The target was a Hyphomicrobiales protein containing an RNA polymerase alpha subunit C-terminal domain. Its binding site was a largely nonpolar helical patch, bordered by arginines from nearby helices and loops.

Target sequence: MSRLQEMDRNANGTKRLPQTIVAALLCGRHARVGGRTPRERGRNLTLIAASYSREEILGERGIGPASAERIEQWLSAQGLAFRRSGNYHPI

The starting design was a helical minibinder of 70 residues: MKTPRERLEDLFEAVTEIFTNVTRTVQDMELKYGYDKELKRKYLRVMKILDEIQDAIEDLLEILSRMENQ

Computed backbone of the complex, before any changes:
Amino acid sequence: MSRLQEMDRNANGTKRLPQTIVAALLCGRHARVGGRTPRERGRNLTLIAASYSREEILGERGIGPASAERIEQWLSAQGLAFRRSGNYHPI
Amino acid sequence: MKTPRERLEDLFEAVTEIFTNVTRTVQDMELKYGYDKELKRKYLRVMKILDEIQDAIEDLLEILSRMENQ
């Protein structure tokens, strides 16, 4: 990876999400993907966030369009995105 | 014996546990008793205080990283 890509990611993507958004994710429907305990879930916040589709995240208590956009930008800075709508999980 | 880095990271994670539990509790209160403007105001104040604590812990981790690179 080029130094420019790394620098850009560090400038934008290492900034943590606001606490109310983090709490919404850690109290939300996919929190268990991040682990059993709140501390484990906090360490795996990106995995939790990436488990949502955009529609799902807009349905979480306390998450409006601005917060959803903030989460999406934060994921994008880490090379991730919301789960695509209509994805299925093989058995 | 935990390193200074491990101790600061543990403290950061402990604060995460606190605000998650506060949020869950407030959500339960709202579900059971309904919306209350004063409750929301106090909740947001608690969340801001906890955010400031985590910001301060991150500052200490940054200082530690600088010291480790000397």

All structures and changes in binding described here were computed, and none was checked by experiment. Each mutant was made from the incumbent, meaning the best design up to that point, and compared with it.

## Mutant 1: position 23

Swapping binder Thr23 to Val sharply decreased predicted affinity. The threonine, in helix 1, had rested against target Ala23 and Cys27, whereas the mutant could not be placed reliably. Valine is nearly the same size but has a methyl in place of the hydroxyl, so the hydroxyl may have mattered, although the contacts did not show how.

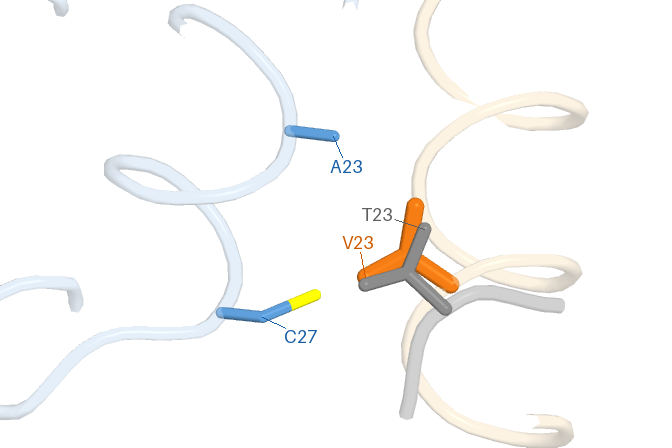
Binder Thr23 to Val beside target Ala23 and Cys27, with the old side chain gray, the new one orange and target residues blue. Dashes in these pictures mark polar contacts in a single prediction; a bond that most other predictions lack is treated as absent in the text.

## Mutant 2: positions 14 and 51

Binder Ala14 to Leu together with Asp51 to Ala scored far below the incumbent. Ala14 in helix 1 had only grazed target Arg39. Asp51 in helix 2 had made a salt bridge and a backbone hydrogen bond with target Arg16 and leaned on Gln19. The mutant had no dependable binding mode. Losing the aspartate seemed the likelier cause, but neither swap was tested alone.

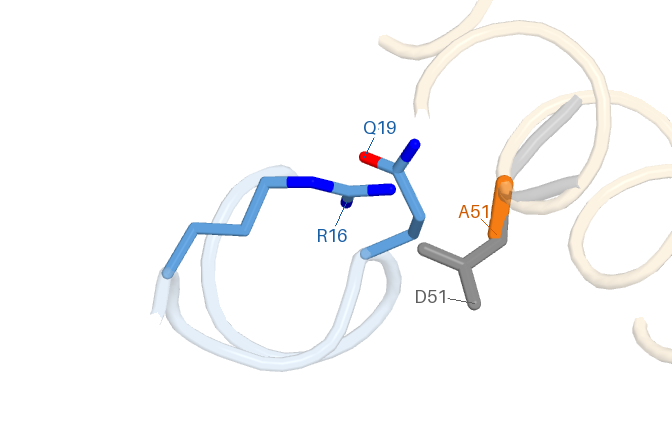
Binder Asp51 to Ala near target Arg16 and Gln19, with the mutant overlaid on the earlier design's pose.

## Mutant 3: position 13

Changing binder Glu13 to Asn was predicted to destabilize the complex severely. From helix 1, the glutamate had lain against target Arg39 and Arg43, forming a salt bridge with the latter. No convincing complex emerged with asparagine, which is shorter and neutral and probably lacked the reach or charge for these arginines.

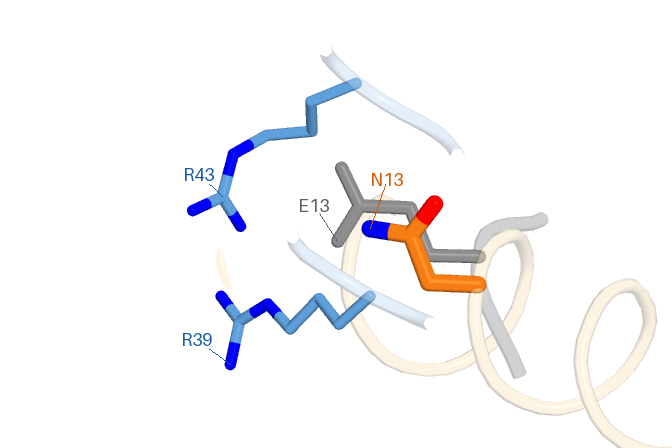
Binder Glu13 to Asn with target Arg39 and Arg43.

## Mutant 4: positions 17 and 55

Predicted affinity was lower with binder Glu17 to Asp and Asp55 to Trp. Glu17 had touched target Pro38 and paired with Arg39, while the shorter aspartate merely brushed Pro38. On helix 2, Trp55 lay against target Lys15 and Arg16, replacing a salt bridge to Arg16. The added packing apparently did not repay the lost charge pairing, though the cost of each swap could not be separated.

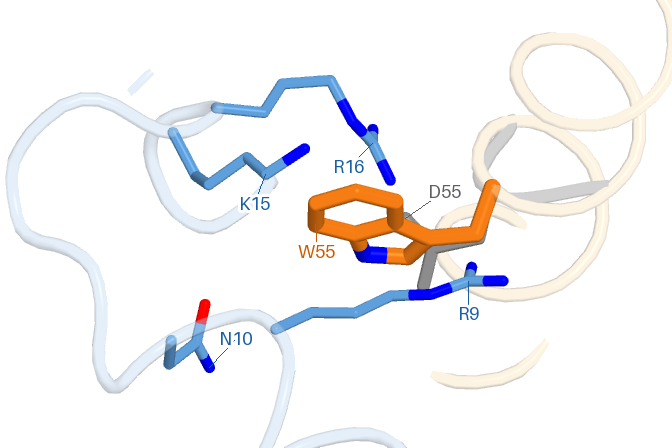
Binder Asp55 to Trp near target Arg9, Asn10, Lys15 and Arg16, with the old binder overlaid on the new pose.

## Mutant 5: position 20

Binder Thr20 to Met decreased predicted affinity. The threonine in helix 1 had only just reached target Leu26 and Cys27. Methionine settled against Leu26 and Pro38, but binder Thr23 lost its contact with target Cys27. A longer nonpolar side chain was not sufficient here, perhaps because this flexible one disturbed the neighboring fit.

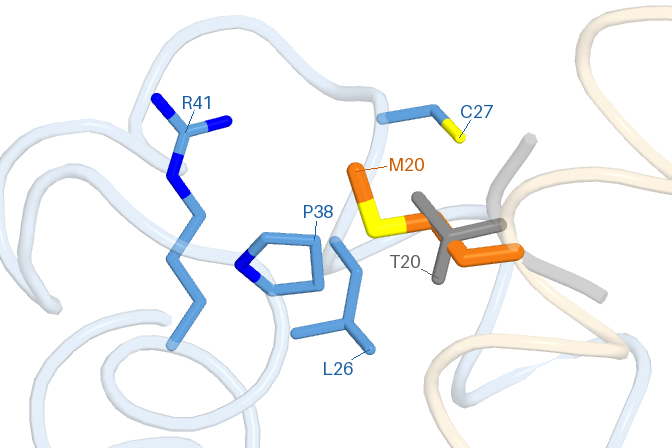
Binder Thr20 to Met among target Leu26, Cys27, Pro38 and Arg41.

## Mutant 6: position 51

With binder Asp51 to Asn, predicted affinity was far lower. The aspartate's contacts with target Arg16 and Gln19 gave way to an uncertain placement of the whole binder. Asparagine has much the same shape without the charge, suggesting that a side chain this small depended on the salt bridge to Arg16.

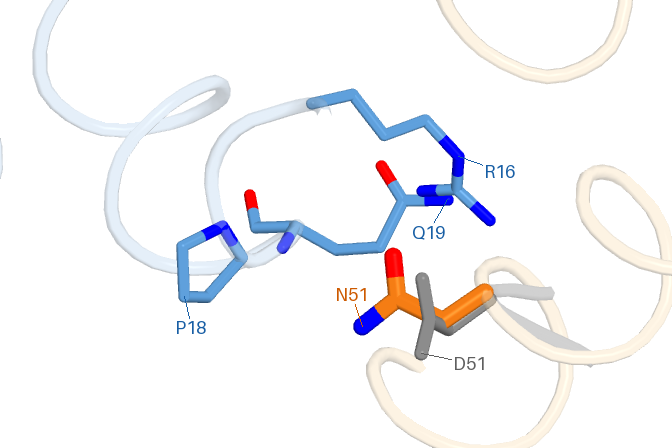
Binder Asp51 to Asn near target Arg16, Pro18 and Gln19, with the mutant overlaid on the earlier design's pose.

## Mutant 7: position 20

Binder Thr20 to Tyr increased predicted affinity, and this mutant became the incumbent. Where threonine had made only glancing contact, tyrosine packed against target Leu26, Cys27 and Pro38. Binder Arg24 also no longer sat close to the like-charged target Arg41. A broad, rigid ring plausibly covered this nonpolar patch better than methionine had, and reduced repulsion may have helped.

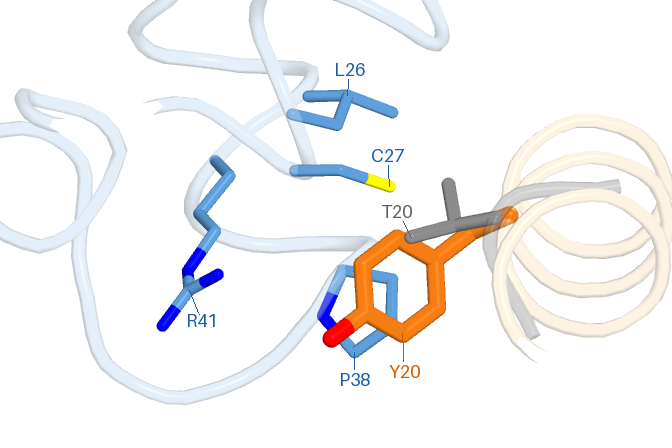
Binder Thr20 to Tyr among target Leu26, Cys27, Pro38 and Arg41.

## Mutant 8: position 47

Swapping binder Met47 to Phe scored far below the Tyr20 incumbent. The methionine in helix 2 had fitted against target Gln19 and Thr20, and the mutant gave no trustworthy bound arrangement. Methionine can bend along a surface, whereas the wider, stiffer phenyl ring may not have had room.

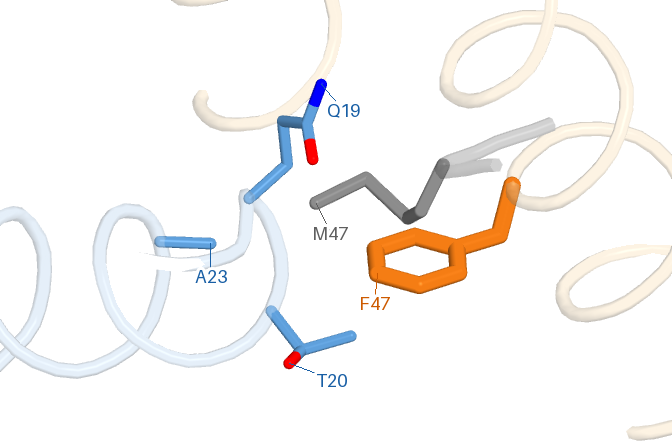
Binder Met47 to Phe beside target Gln19, Thr20 and Ala23.

## Mutant 9: position 10

Binder Asp10 to Ser left predicted affinity about the same and was not kept. Both side chains, in helix 1, only skimmed target Arg39. A backbone hydrogen bond appeared between binder Asp51 and target Gln19, with no evident benefit. Unlike Glu13, this acid had formed no salt bridge, which probably made it dispensable.

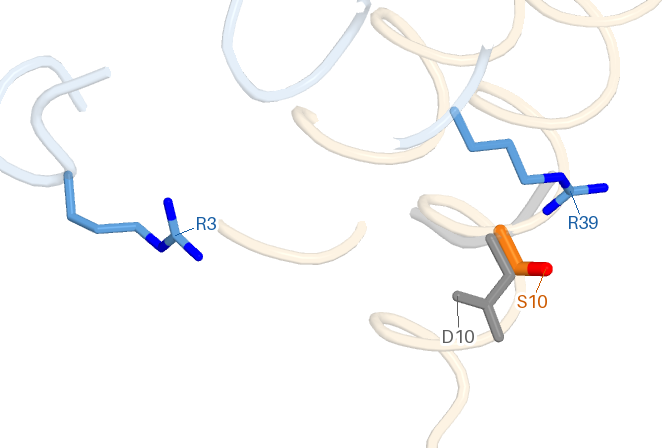
Binder Asp10 to Ser with target Arg3 and Arg39.

## Mutant 10: position 15

The mutant carrying binder Val15 to Thr scored level with the incumbent, which stayed. Neither residue made lasting contact with the target, so this similarly sized replacement in helix 1 presumably left the interface alone.

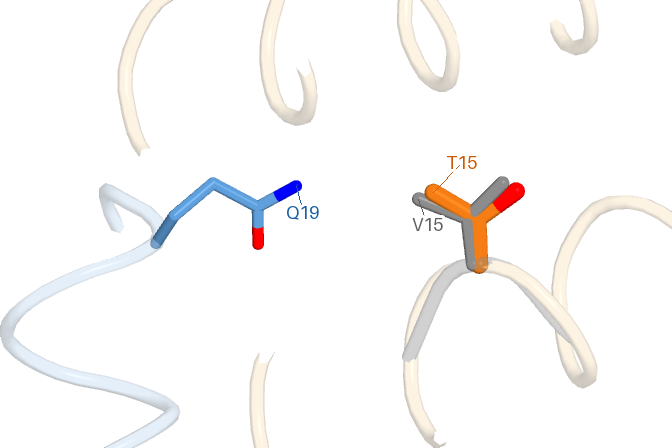
Binder Val15 to Thr, shown with target Gln19.

## Mutant 11: position 51

Predicted affinity hardly moved with binder Asp51 to Tyr, so aspartate was retained. Tyrosine gave up the salt bridge but lay across target Arg16, Pro18 and Gln19 and hydrogen bonded to the backbone of Leu17. Meanwhile, binder Thr23 lost contact with target Ala23, and binder Gln54 lost its hydrogen bond to target Gln19.

The gains and losses seemed to cancel. Charge was therefore not essential at position 51: a large ring could apparently compensate in a way that a small neutral residue could not.

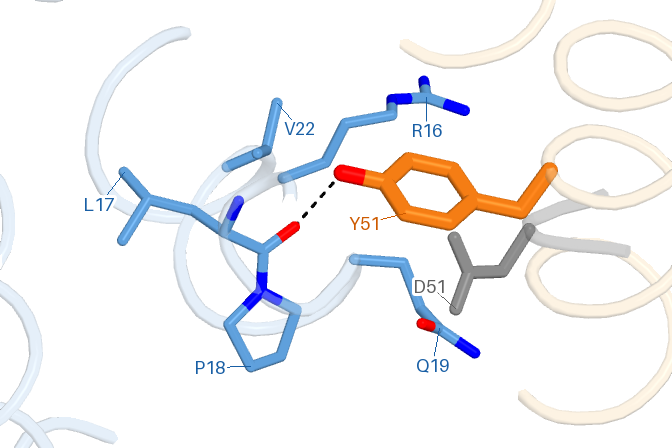
Binder Asp51 to Tyr beside target Arg16, Leu17, Pro18, Gln19 and Val22.

## Mutant 12: positions 27 and 31

Together, binder Gln27 to Trp and Leu31 to Asp were predicted to stabilize the complex greatly, and both were carried forward. In the incumbent, Gln27 had only brushed target Cys27 and Arg61. Tryptophan packed against Ala24, Cys27 and Arg61, with a backbone hydrogen bond to Arg61. One turn along helix 1, Asp31 formed a salt bridge with that same arginine, where leucine had made no steady contact.

Arginine offers both a greasy stem and a charged tip, so an aromatic ring and a nearby acid can complement it well. How the gain divided between the swaps remained unknown.

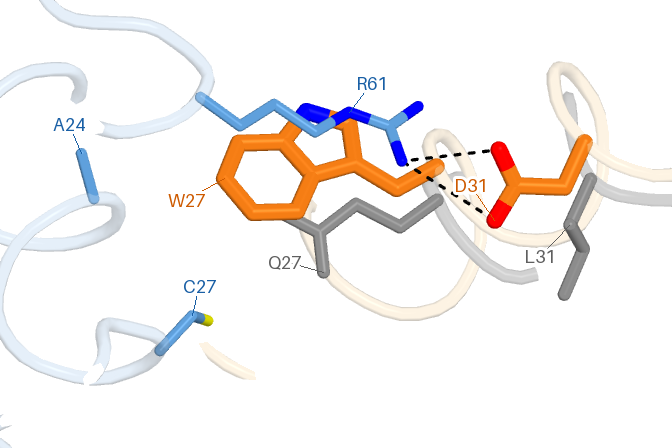
Binder Gln27 to Trp and Leu31 to Asp with target Ala24, Cys27 and Arg61.

## Mutant 13: positions 13 and 17

Predicted affinity decreased steeply with binder Glu13 to Lys and Glu17 to Asn. The glutamates had formed salt bridges with target Arg43 and Arg39, respectively, and without them the binder found no well-defined position. Removing both acids and putting a positive charge near the arginines probably turned attraction into repulsion.

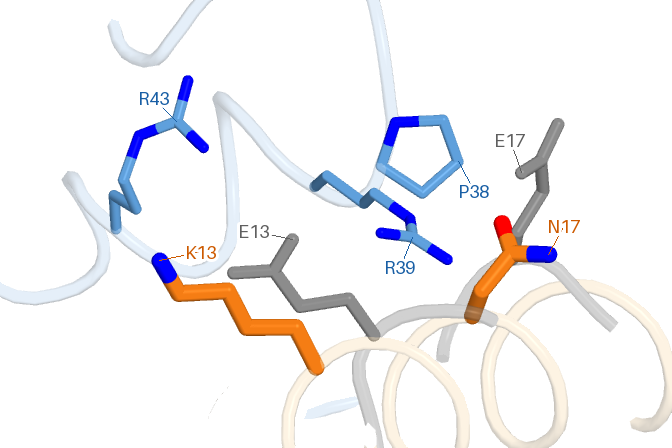
Binder Glu13 to Lys and Glu17 to Asn with target Pro38, Arg39 and Arg43.

## Mutant 14: positions 12 and 13

Binder Phe12 to Ile combined with Glu13 to Gln gave a much lower predicted affinity. Phe12 in helix 1 had rested on target Arg16, while isoleucine made no consistent contact. Gln13 still lay against target Arg39 and Arg43 but lacked the salt bridge. Around target Arg16, binder Gln54 traded a hydrogen bond for packing, and binder Glu58 lost its packing contact. The result fitted a need for negative charge at position 13, although losing the ring may also have contributed.

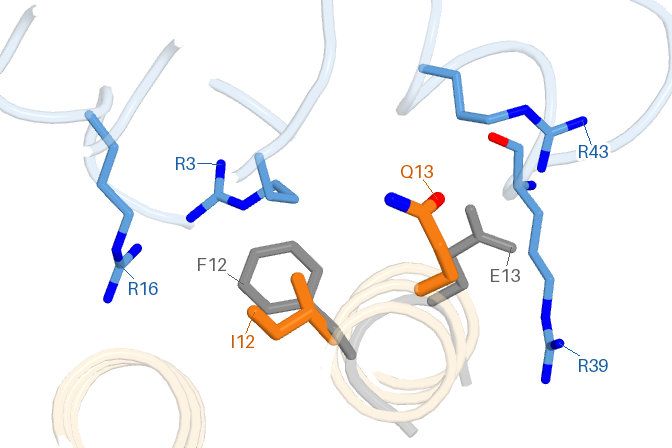
Binder Phe12 to Ile and Glu13 to Gln with target Arg3, Arg16, Arg39 and Arg43.

## Mutant 15: position 19

Binder Phe19 to Gly scored above the incumbent and replaced it. The phenylalanine in helix 1 had pressed against target Gln19, Val22 and Ala23, whereas glycine scarcely reached Gln19 and Ala23. Elsewhere, binder Glu17 gained contact with target Pro38, and binder Asp51 gained contact with target Pro18 and a hydrogen bond to the backbone of Gln19.

Glycine usually costs helix stability, and the local contacts did not explain the gain. Removing a bulky ring may have let the rest of the binder seat more closely.

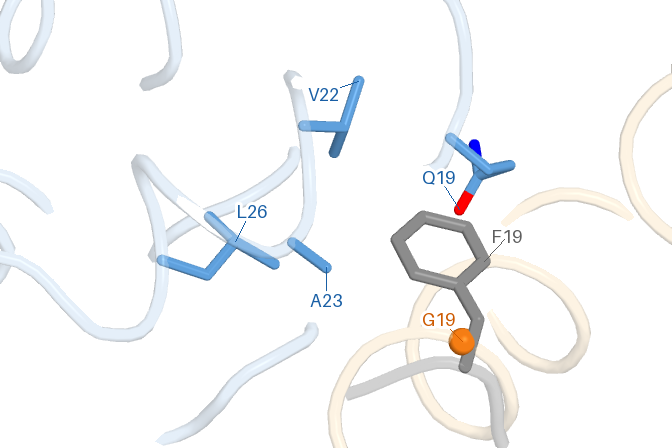
Binder Phe19 to Gly beside target Gln19, Val22, Ala23 and Leu26.

## Mutant 16: position 12

Changing binder Phe12 to Trp made no clear difference to predicted affinity, and phenylalanine stayed. Tryptophan preserved the contact with target Arg16 and also reached Leu4 and Met7. Either ring seemed adequate against the arginine, with little to gain from touching the target's N-terminal stretch.

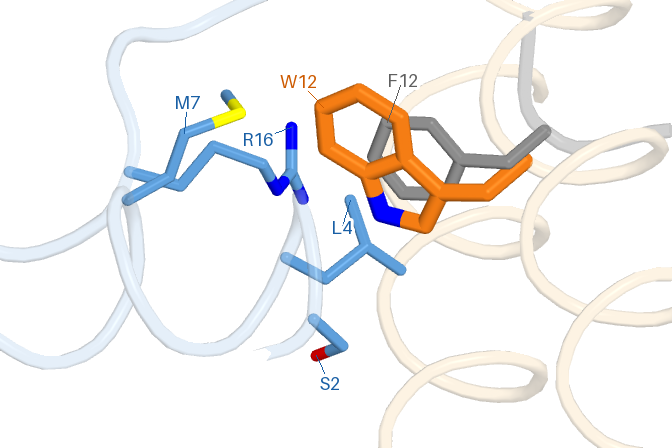
Binder Phe12 to Trp with target Ser2, Leu4, Met7 and Arg16.

## Mutant 17: position 54

Binder Gln54 to His scored about even with the incumbent and was not adopted. The glutamine in helix 2 had hydrogen bonded to target Arg16 and Gln19. Histidine packed against the same residues instead, while binder Arg24 lost contact with target Cys27. Packing could apparently stand in for hydrogen bonding here.

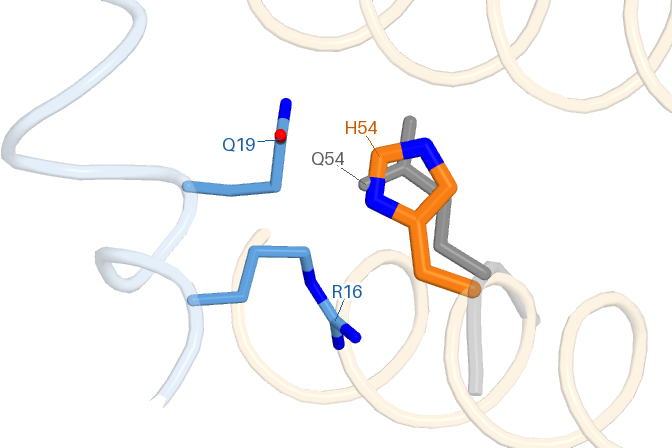
Binder Gln54 to His beside target Arg16 and Gln19.

## What the predictions favored

The best design overall was: MKTPRERLEDLFEAVTEIGYNVTRTVWDMEDKYGYDKELKRKYLRVMKILDEIQDAIEDLLEILSRMENQ

It carried Phe19 to Gly, Thr20 to Tyr, Gln27 to Trp and Leu31 to Asp. Its predicted affinity was far higher than that of the start, and its interface was modelled with confidence.

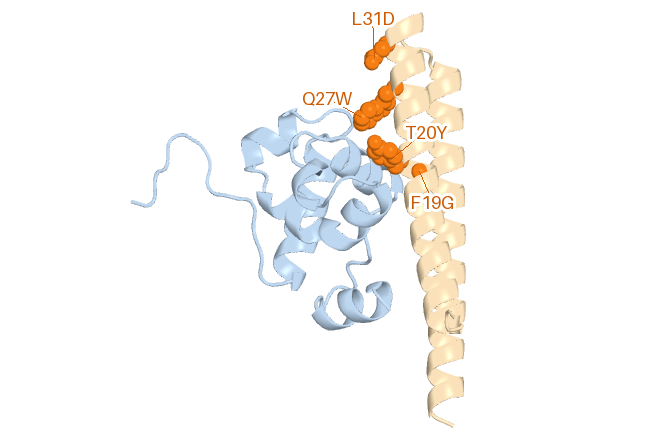
The whole final complex, with the target pale blue, the binder pale orange and the side chains that differ from the start as orange spheres.

The predictions favored aromatic rings over the target's nonpolar patch and acids facing its arginines. On binder helix 1, that meant Tyr20 against target Leu26, Cys27 and Pro38, and the combination of Trp27 and Asp31 at target Arg61, which also paired with binder Glu30. The long acids at binder positions 13 and 17 reached target Arg43 and Arg39, with the clearest evidence for Glu13. Threonine was preferred to valine at position 23, and glycine to phenylalanine at 19.

Target Arg16 was surrounded by an aromatic ring at binder position 12 and by Asp51, Gln54, Asp55 and Glu58 from helix 2, while the flexible binder Met47 covered target Gln19 and Thr20. Tryptophan at 12, tyrosine at 51 and histidine at 54 were tolerated without gain, as were the mild swaps at the peripheral positions 10 and 15.

The predictions argued against a neutral or positive residue at binder position 13, a small neutral residue at 51, methionine at 20, valine at 23 and phenylalanine at 47. They also disfavored shortening Glu17 while replacing Asp55 with tryptophan.